A nanobody against a Burkholderia DUF3846 protein

The surface this nanobody covers on its target, a DUF3846 domain-containing protein from Burkholderia, is made of two helices, a neighboring strand and nearby loops. It mixes greasy side chains with charged ones. Every structure and outcome here is a computed prediction, and nothing has been measured.

Target sequence: MVEVVRVNAQRETLALEGLTEFEILRALQNAVGGYIQVLRLRDGSIMVANEDGDIRNLPYNALASGLAGDQIVGDVVVMSDAEMRKYMGD

Starting nanobody: QVQLAESGGGLVQPGGSLRLSCSASGGFFVFYTLGWYRQAPGKQRELVASIGGFSLRRTNYADSVKGRFTISRDNVEKRVYLEMNNLKPEDTAVYYCNAKFLDTDYWGQGTQVTVSS

Structure prediction before any mutation:
């Protein structure tokens, strides 16, 4: 399940089914509030985060940071490896 | 499966210019970090330039090519370019197109660039 993980620890489903490549990119950008970067998590899943989060002084995301094992700021998207292959290529 | 095809290599005199092009097929191009690498005989393959997959504006250049080479991408036509100006004999190499997403690299077949009098 593709989820948005908010800085307030709320989790929301992000619907990507049936979207084109550019629509998926837009959905991810909208969820994180800007241009994106992608991180591989230790469990093999994927986190999509704002690439300019530190420059923009986005708030610390405690849940996302715990998942990543690193300091993460702003709202993020989390998906499994299988979902990444389906929606982001391969 | 992503497939990459380079073109634009050739023989050029020192001080000349070439523009390399790489077309991509398969996969979701917009998510790849794209790059150009080169390998001269007897040397290791080295990064020449890269352009970010998720940040369309983030670029990186080897020190030896800064100010002379420019990387760019066209996400609609699924192409990446390397504009090479003021070419030098030490730029002689096979140039490879690369597409990277997380742990996976895709490579083209390479195109020869020769800078000689």
């Amino acid at each position: 399940m593709v989820e948005v993980v908010r800085v307030n620890a709320q989790r929301e489903t992000l619907a990507l089914e049936g979207l084109t490549e550019f629509e998926i990119l837009r959905a991810l950008q909208n969820a994180v509030g800007g241009y994106i970067q992608v991180l591989r998590l230790r469990d093999g899943s994927i986190m999509v985060a704002n690439e300019d989060g530190d420059i923009r002084n986005l708030p610390y995301n405690a849940l996302a940071s715990g998942l990543a094992g690193d300091q993460i700021v702003g709202d993020v998207v989390v998906m499994s490896d299988a979902e990444m292959r389906k929606y982001m290529g391969d | 499966q992503v497939q990459l095809a380079e073109s634009g290599g050739g023989l050029v005199q020192p001080g000349g210019s070439l523009r390399l092009s790489c077309s991509a097929s398969g996969g979701f191009f917009v998510f790849y970090t794209l790059g150009w690498y080169r390998q001269a005989p007897g040397k290791q393959r080295e990064l020449v330039a890269s352009i970010g997959g998720f940040s369309l504006r983030r670029t990186n250049y080897a020190d030896s090519v800064k100010g002379r080479f420019t990387i760019s991408r066209d996400n609609v036509e699924k192409r990446v370019y390397l504009e090479m100006n003021n070419l030098k004999p030490e730029d002689t190499a096979v140039y490879y197109c690369n597409a990277k997403f997380l742990d996976t690299d895709y490579w083209g077949q390479g195109t020869q660039v020769t800078v000689s009098s």

Numbering runs sequentially along each chain, with no antibody scheme. The nanobody's binding loops are CDR1, CDR2 and CDR3. Each candidate changes the best design so far, initially the starting nanobody, and is compared with it.

Candidate 1. Problem: Hypothetically, would Y to F at position 106 make this binder worse at binding the target or better? Solution: Neither, according to the prediction. In CDR3, Y106 hydrogen-bonds to the target's D90. Phenylalanine lacks the hydroxyl and holds no steady contact, so that bond appears dispensable. The change is not kept.

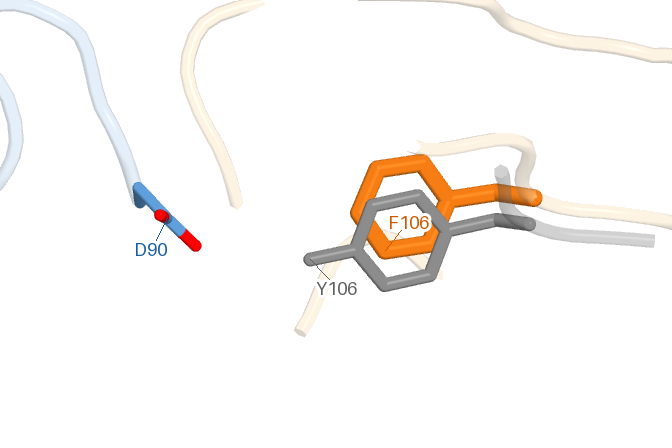
Y to F at binder position 106 near target D90, with the old side chain gray, the new one orange and target residues blue. Only one of the repeated predictions is pictured each time, with dashes for its possible hydrogen bonds; the description keeps to bonds found in a majority of the models.

Candidate 2. Problem: Should I prioritize D to S at position 103 when choosing which binders to make? Solution: No particular reason; predicted binding is about the same. Serine gives up this CDR3 position's salt bridge to target R40. Meanwhile, binder R58 forms one with target D52, which may compensate. D103 stays.

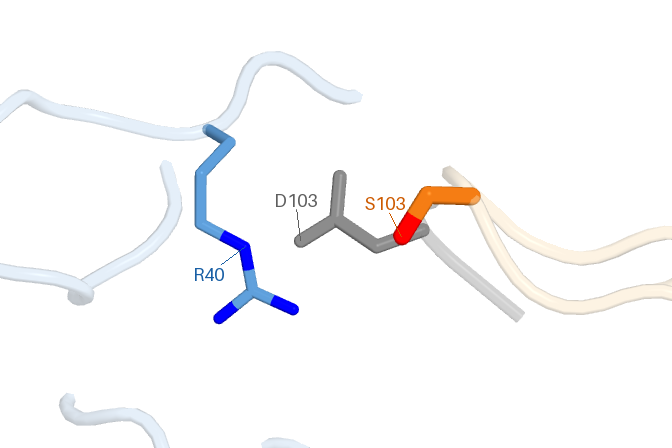
D to S at binder position 103, with target R40.

Candidate 3. Problem: With F to K at position 28 and F to G at position 54, does the binder hold the target more tightly or more loosely? Solution: Neither; it is expected to bind about as well. In CDR1, lysine's long carbon chain lies against target E21, Y87, M88 and G89, as the ring did. In CDR2, glycine abandons the packing on target I36, Q37 and V38, and binder S55 loses its hydrogen bond to target E51. Gains elsewhere, including binder F31 against target I24 and F101 against target V38, may offset this. Neither change is kept.

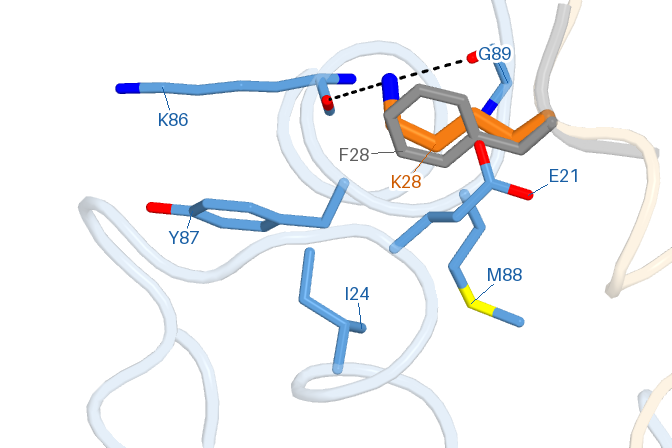
F to K at binder position 28, with target E21, I24 and K86 through G89.

Candidate 4. Problem: Would the binder bind better or worse after L to G at position 102 and Y to V at position 106? Solution: Worse, the prediction says. These CDR3 changes remove the leucine resting on target V38 and M84 and the hydroxyl that bonds to target D90. No reliable binding arrangement emerges. Since the hydroxyl was expendable in candidate 1, the leucine is the likelier loss, though this pair cannot prove it. Both changes are dropped.

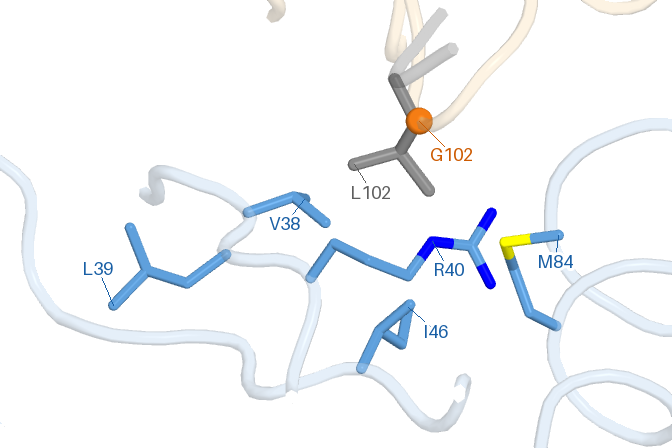
L to G at binder position 102, with target V38, L39, R40, I46 and M84.

Candidate 5. Problem: Would F to I at position 28 weaken or strengthen binding? Solution: Neither, in the model. Isoleucine still meets target E21 but no longer reaches Y87, M88 or G89, while the bridge from binder R58 to target D52 appears again. An aromatic ring seems unnecessary at this CDR1 position, but the starting design stands.

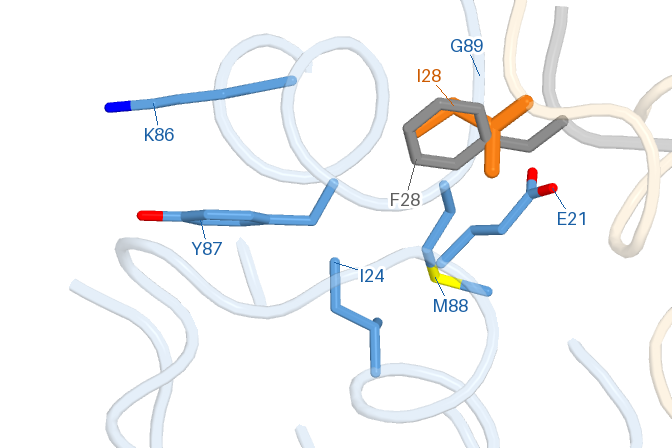
F to I at binder position 28, with target E21, I24 and K86 through G89.

Candidate 6. Problem: Should I prioritize S to N at position 55 together with L to V at position 102? Solution: No particular reason; computed binding hardly moves. In CDR2, asparagine preserves serine's hydrogen bond to target E51 and also leans on target Y35. In CDR3, the shorter valine keeps target V38 but loses M84. A smaller greasy residue seems tolerable there, at least in this pairing. Neither change is adopted.

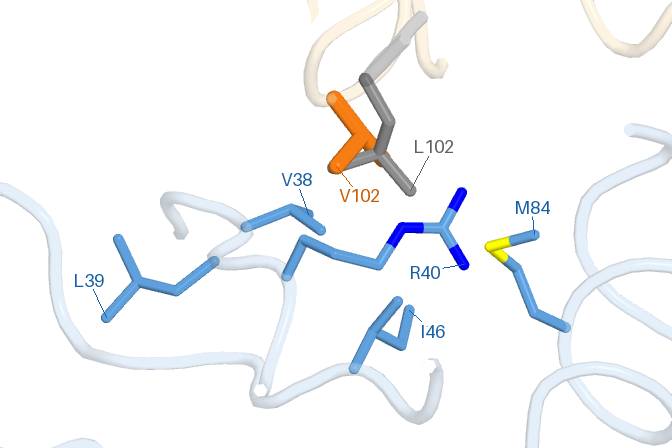
L to V at binder position 102, with target V38, L39, R40, I46 and M84.

Candidate 7. Problem: Does the variant with F to D at position 28 and F to Y at position 31 bind more tightly or more loosely? Solution: Far more loosely, by prediction. It has no convincing placement on the target, so the explanation rests on the old CDR1 contacts. Aspartate would put negative charge near target E21, and tyrosine would bring a hydroxyl to the oily patch that F31 covers, target L25, L28 and M88. Either could be costly, and both are discarded.

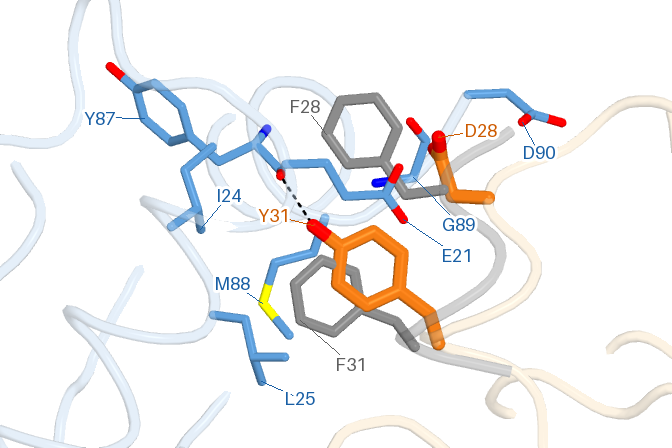
F to Y at binder position 31 and F to D at 28, with target E21, I24, L25 and Y87 through D90.

Candidate 8. Problem: Would the binder bind better or worse after L to G at position 102 alone? Solution: Worse, as modelled. With no side chain to cover target V38 and M84, the candidate again finds no dependable pose, so this change suffices for a setback like candidate 4's. Glycine may also loosen CDR3. Given the tolerated valine, the position seems to need some hydrophobic bulk, and L102 stays.

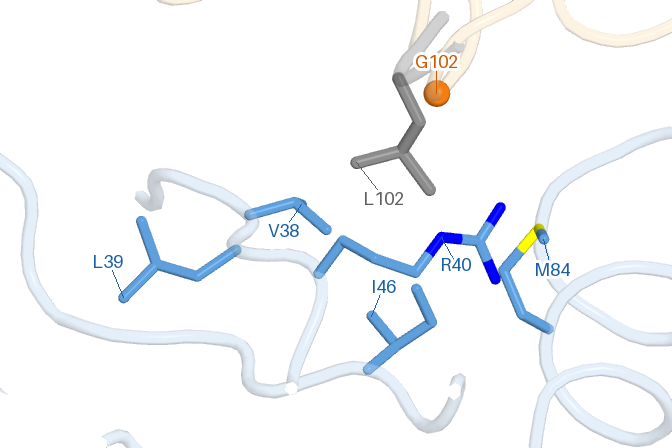
L to G at binder position 102, laid onto the earlier design's pose, with target V38, L39, R40, I46 and M84.

Candidate 9. Problem: Hypothetically, would F to K at position 28 plus S to D at position 55 make binding worse or better? Solution: Better, the computation says. K28 retains the ring's contacts and adds a hydrogen bond to the backbone of target K86, near a helix end where positive charge is often welcome. D55 settles against target Y35, although it trades serine's bond to target E51 for an awkward meeting of like charges. Binder F31 gains target I24, while V30 lets go of target L25. Neither change can claim the credit alone, and both carry forward in the new best design so far.

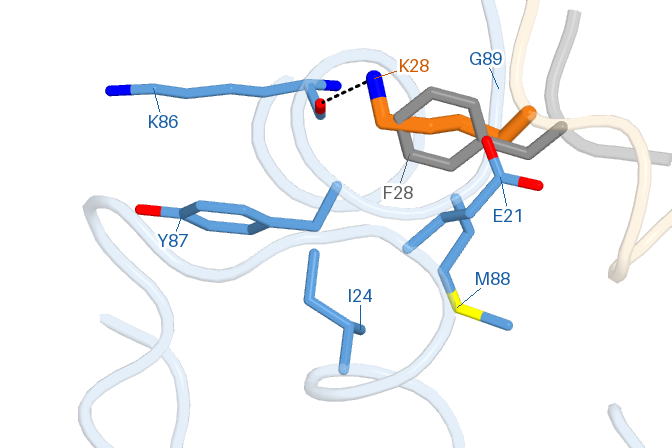
F to K at binder position 28, with target E21, I24 and K86 through G89.

Candidate 10. Problem: Should I prioritize F to L at position 31 with D to R at position 103? Solution: No, deprioritize it; predicted binding falls sharply, and no trustworthy pose remains. Leucine offers less surface than the ring covering target I24, L25, L28 and M88. Arginine replaces the salt-bridge partner of target R40 with a like charge. Merely losing that bridge was tolerated in candidate 2, but repulsion could be harsher. The two effects cannot be separated, and both changes are dropped.

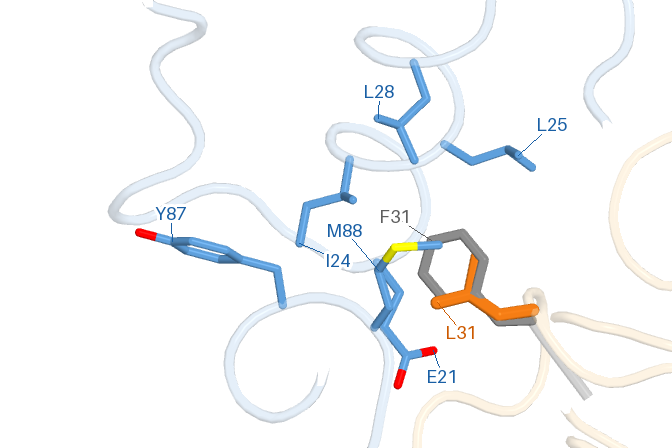
F to L at binder position 31, with target E21, I24, L25, L28, Y87 and M88.

Candidate 11. Problem: With G to L at position 27 and K to L at position 28, is the target held more tightly or more loosely? Solution: More loosely, the model suggests. In CDR1, G27 grazes target E21, G89 and D90, whereas its replacement makes no lasting contact. Leucine at 28 shifts onto target M88, G89 and D90 and cannot supply lysine's hydrogen bond to target K86. Binder F31 also slips off target L28, so the loop may be less well seated. Neither change is kept.

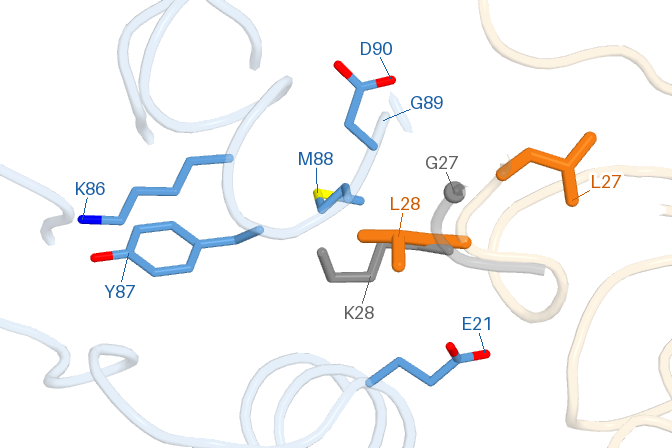
K to L at binder position 28 and G to L at 27, with target E21 and K86 through D90.

Candidate 12. Problem: Would the binder bind better or worse after F to Y at position 29 and F to L at position 31? Solution: Worse, in the prediction. Binder residue 29 loses its backbone hydrogen bond to target E21 and only brushes it. Leucine at 31 holds target L25 and M88 but misses I24 and L28. Incomplete cover of this greasy patch is a plausible cause, though the accompanying tyrosine may share the blame. Both phenylalanines stay.

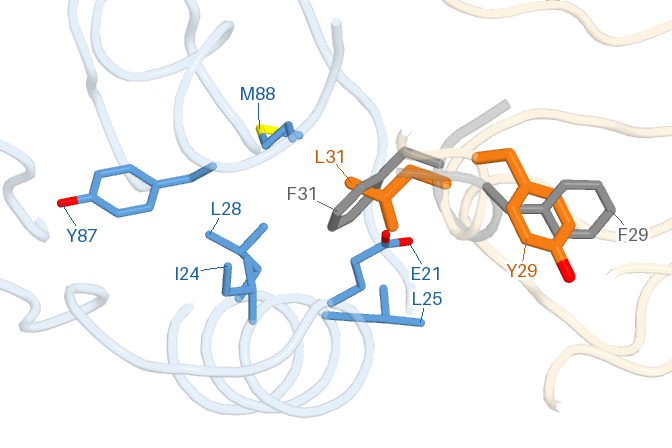
F to L at binder position 31 and F to Y at 29, with target E21, I24, L25, L28, Y87 and M88.

Candidate 13. Problem: Would G to I at position 27 weaken or strengthen binding? Solution: It is predicted to strengthen it. Like glycine, isoleucine only skims target E21, G89 and D90, so its own contacts do not explain the gain. Next door, however, binder K28 gains a backbone-to-backbone hydrogen bond with target G89. The branched side chain may steady CDR1 in a helpful shape, something leucine gave no sign of in candidate 11. I27 joins the best design so far.

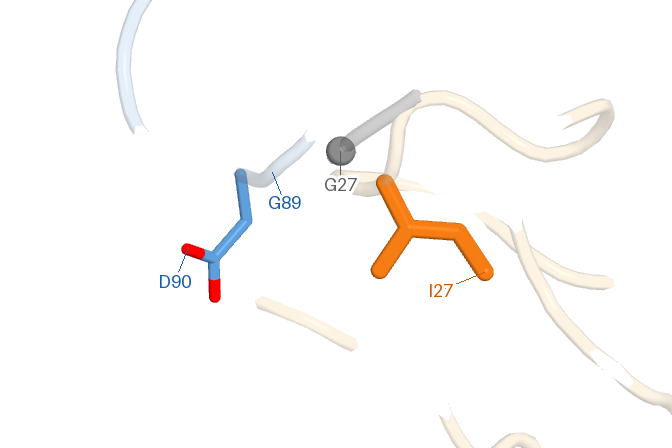
G to I at binder position 27, with target G89 and D90.

Candidate 14. Problem: Should I prioritize F to G at position 54 with Y to F at position 106? Solution: Yes, prioritize it; predicted binding rises. G54 surrenders the packing on target I36 and V38, and F106 loses the hydrogen bond to target D90. Yet binder L56 now rests on target Y35 and E51, D55 escapes the charge of E51, and binder Y32 meets target G89, though K28 leaves target E21. Glycine may let CDR2 resettle. Both changes featured in neutral candidates earlier, so the benefit may depend on their pairing or on the intervening changes. Both carry forward.

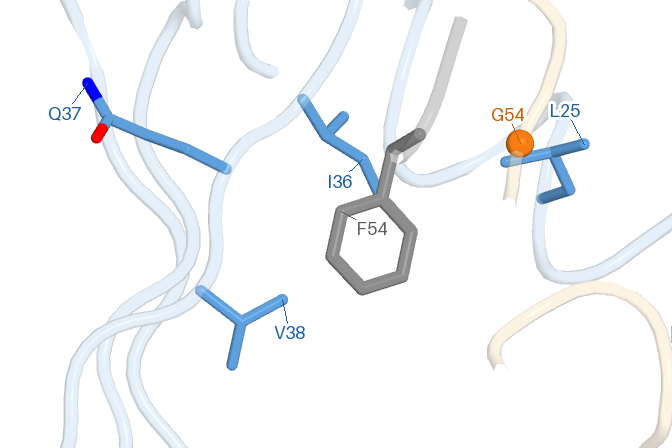
F to G at binder position 54, with target L25, I36, Q37 and V38.

Candidate 15. Problem: Does D to S at position 55 give tighter or looser binding? Solution: Much looser, as computed. D55 by now hydrogen-bonds to target Q29 and lies against target Y35, while serine only glances off Y35 and E51. Binder L56 also loses target Y35, and Y32 loses target G89. Serine served in the starting design, so the resettled CDR2 seems to have become dependent on aspartate as an anchor. D55 stays.

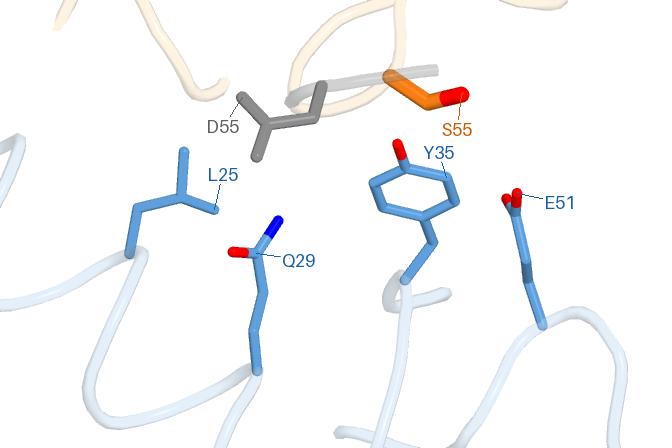
D to S at binder position 55, with target L25, Q29, Y35 and E51.

Candidate 16. Problem: Would the binder bind better or worse after D to S at position 105? Solution: Neither; predicted binding is similar. This CDR3 position has no stable contact with the target as either residue, which probably explains the indifference. The change is not kept.

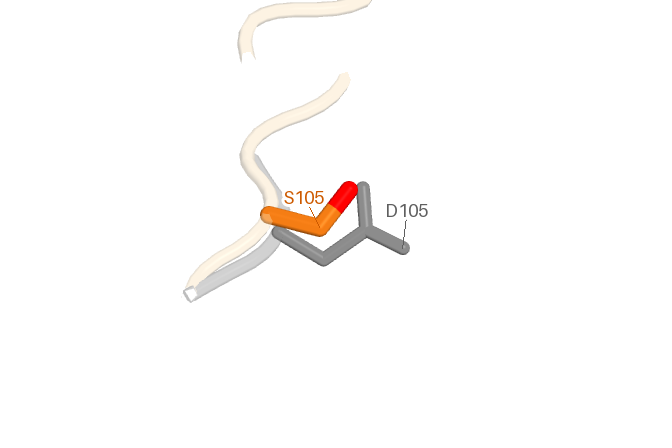
D to S at binder position 105, with no target residue close enough to draw.

The best design overall is candidate 14, carrying G to I at position 27, F to K at 28, F to G at 54, S to D at 55 and Y to F at 106. It is predicted to bind far better than the start, with moderate confidence in the modelled interface.

Final nanobody: QVQLAESGGGLVQPGGSLRLSCSASGIKFVFYTLGWYRQAPGKQRELVASIGGGDLRRTNYADSVKGRFTISRDNVEKRVYLEMNNLKPEDTAVYYCNAKFLDTDFWGQGTQVTVSS

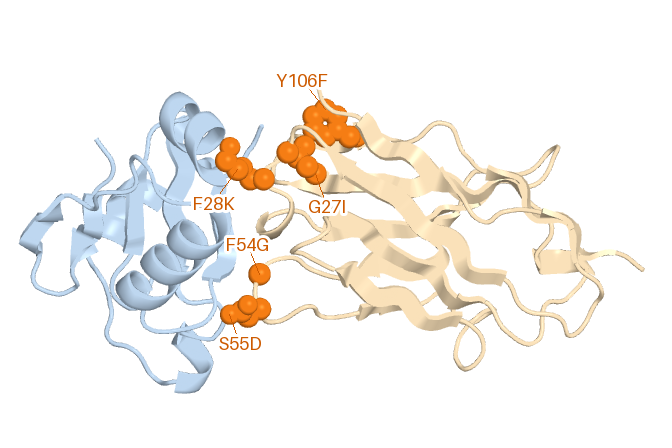
The whole final complex, with the target pale blue, the binder pale orange and side chains that differ from the start as orange spheres.

What does this target want? The predictions favor hydrophobic cover at the center: binder F31 over target I24, L25, L28 and M88, with F101 and L102 over target V38 and M84. Every candidate replacing F31 fares worse, although each has a second change. Position 102 appears to tolerate valine but not glycine.

Around that center, the predictions favor well-placed polar contacts. Binder K28, with isoleucine before it, bonds to the backbone of target K86 and G89. Binder D55, with glycine before it, bonds to target Q29 and joins L56 on target Y35. Charges pair up too: binder K78 with target E21, R58 with target E51 and D52, and D103 with target R40. That last bridge looks optional, as do the hydroxyl at 106 and the charge at 105.

The predictions argue against stripping the side chain from 102 or restoring serine at 55 once 54 is glycine. More tentatively, they discourage shrinking F31 or adding a hydroxyl to it, placing an acid at 28, and facing target R40 with another positive charge.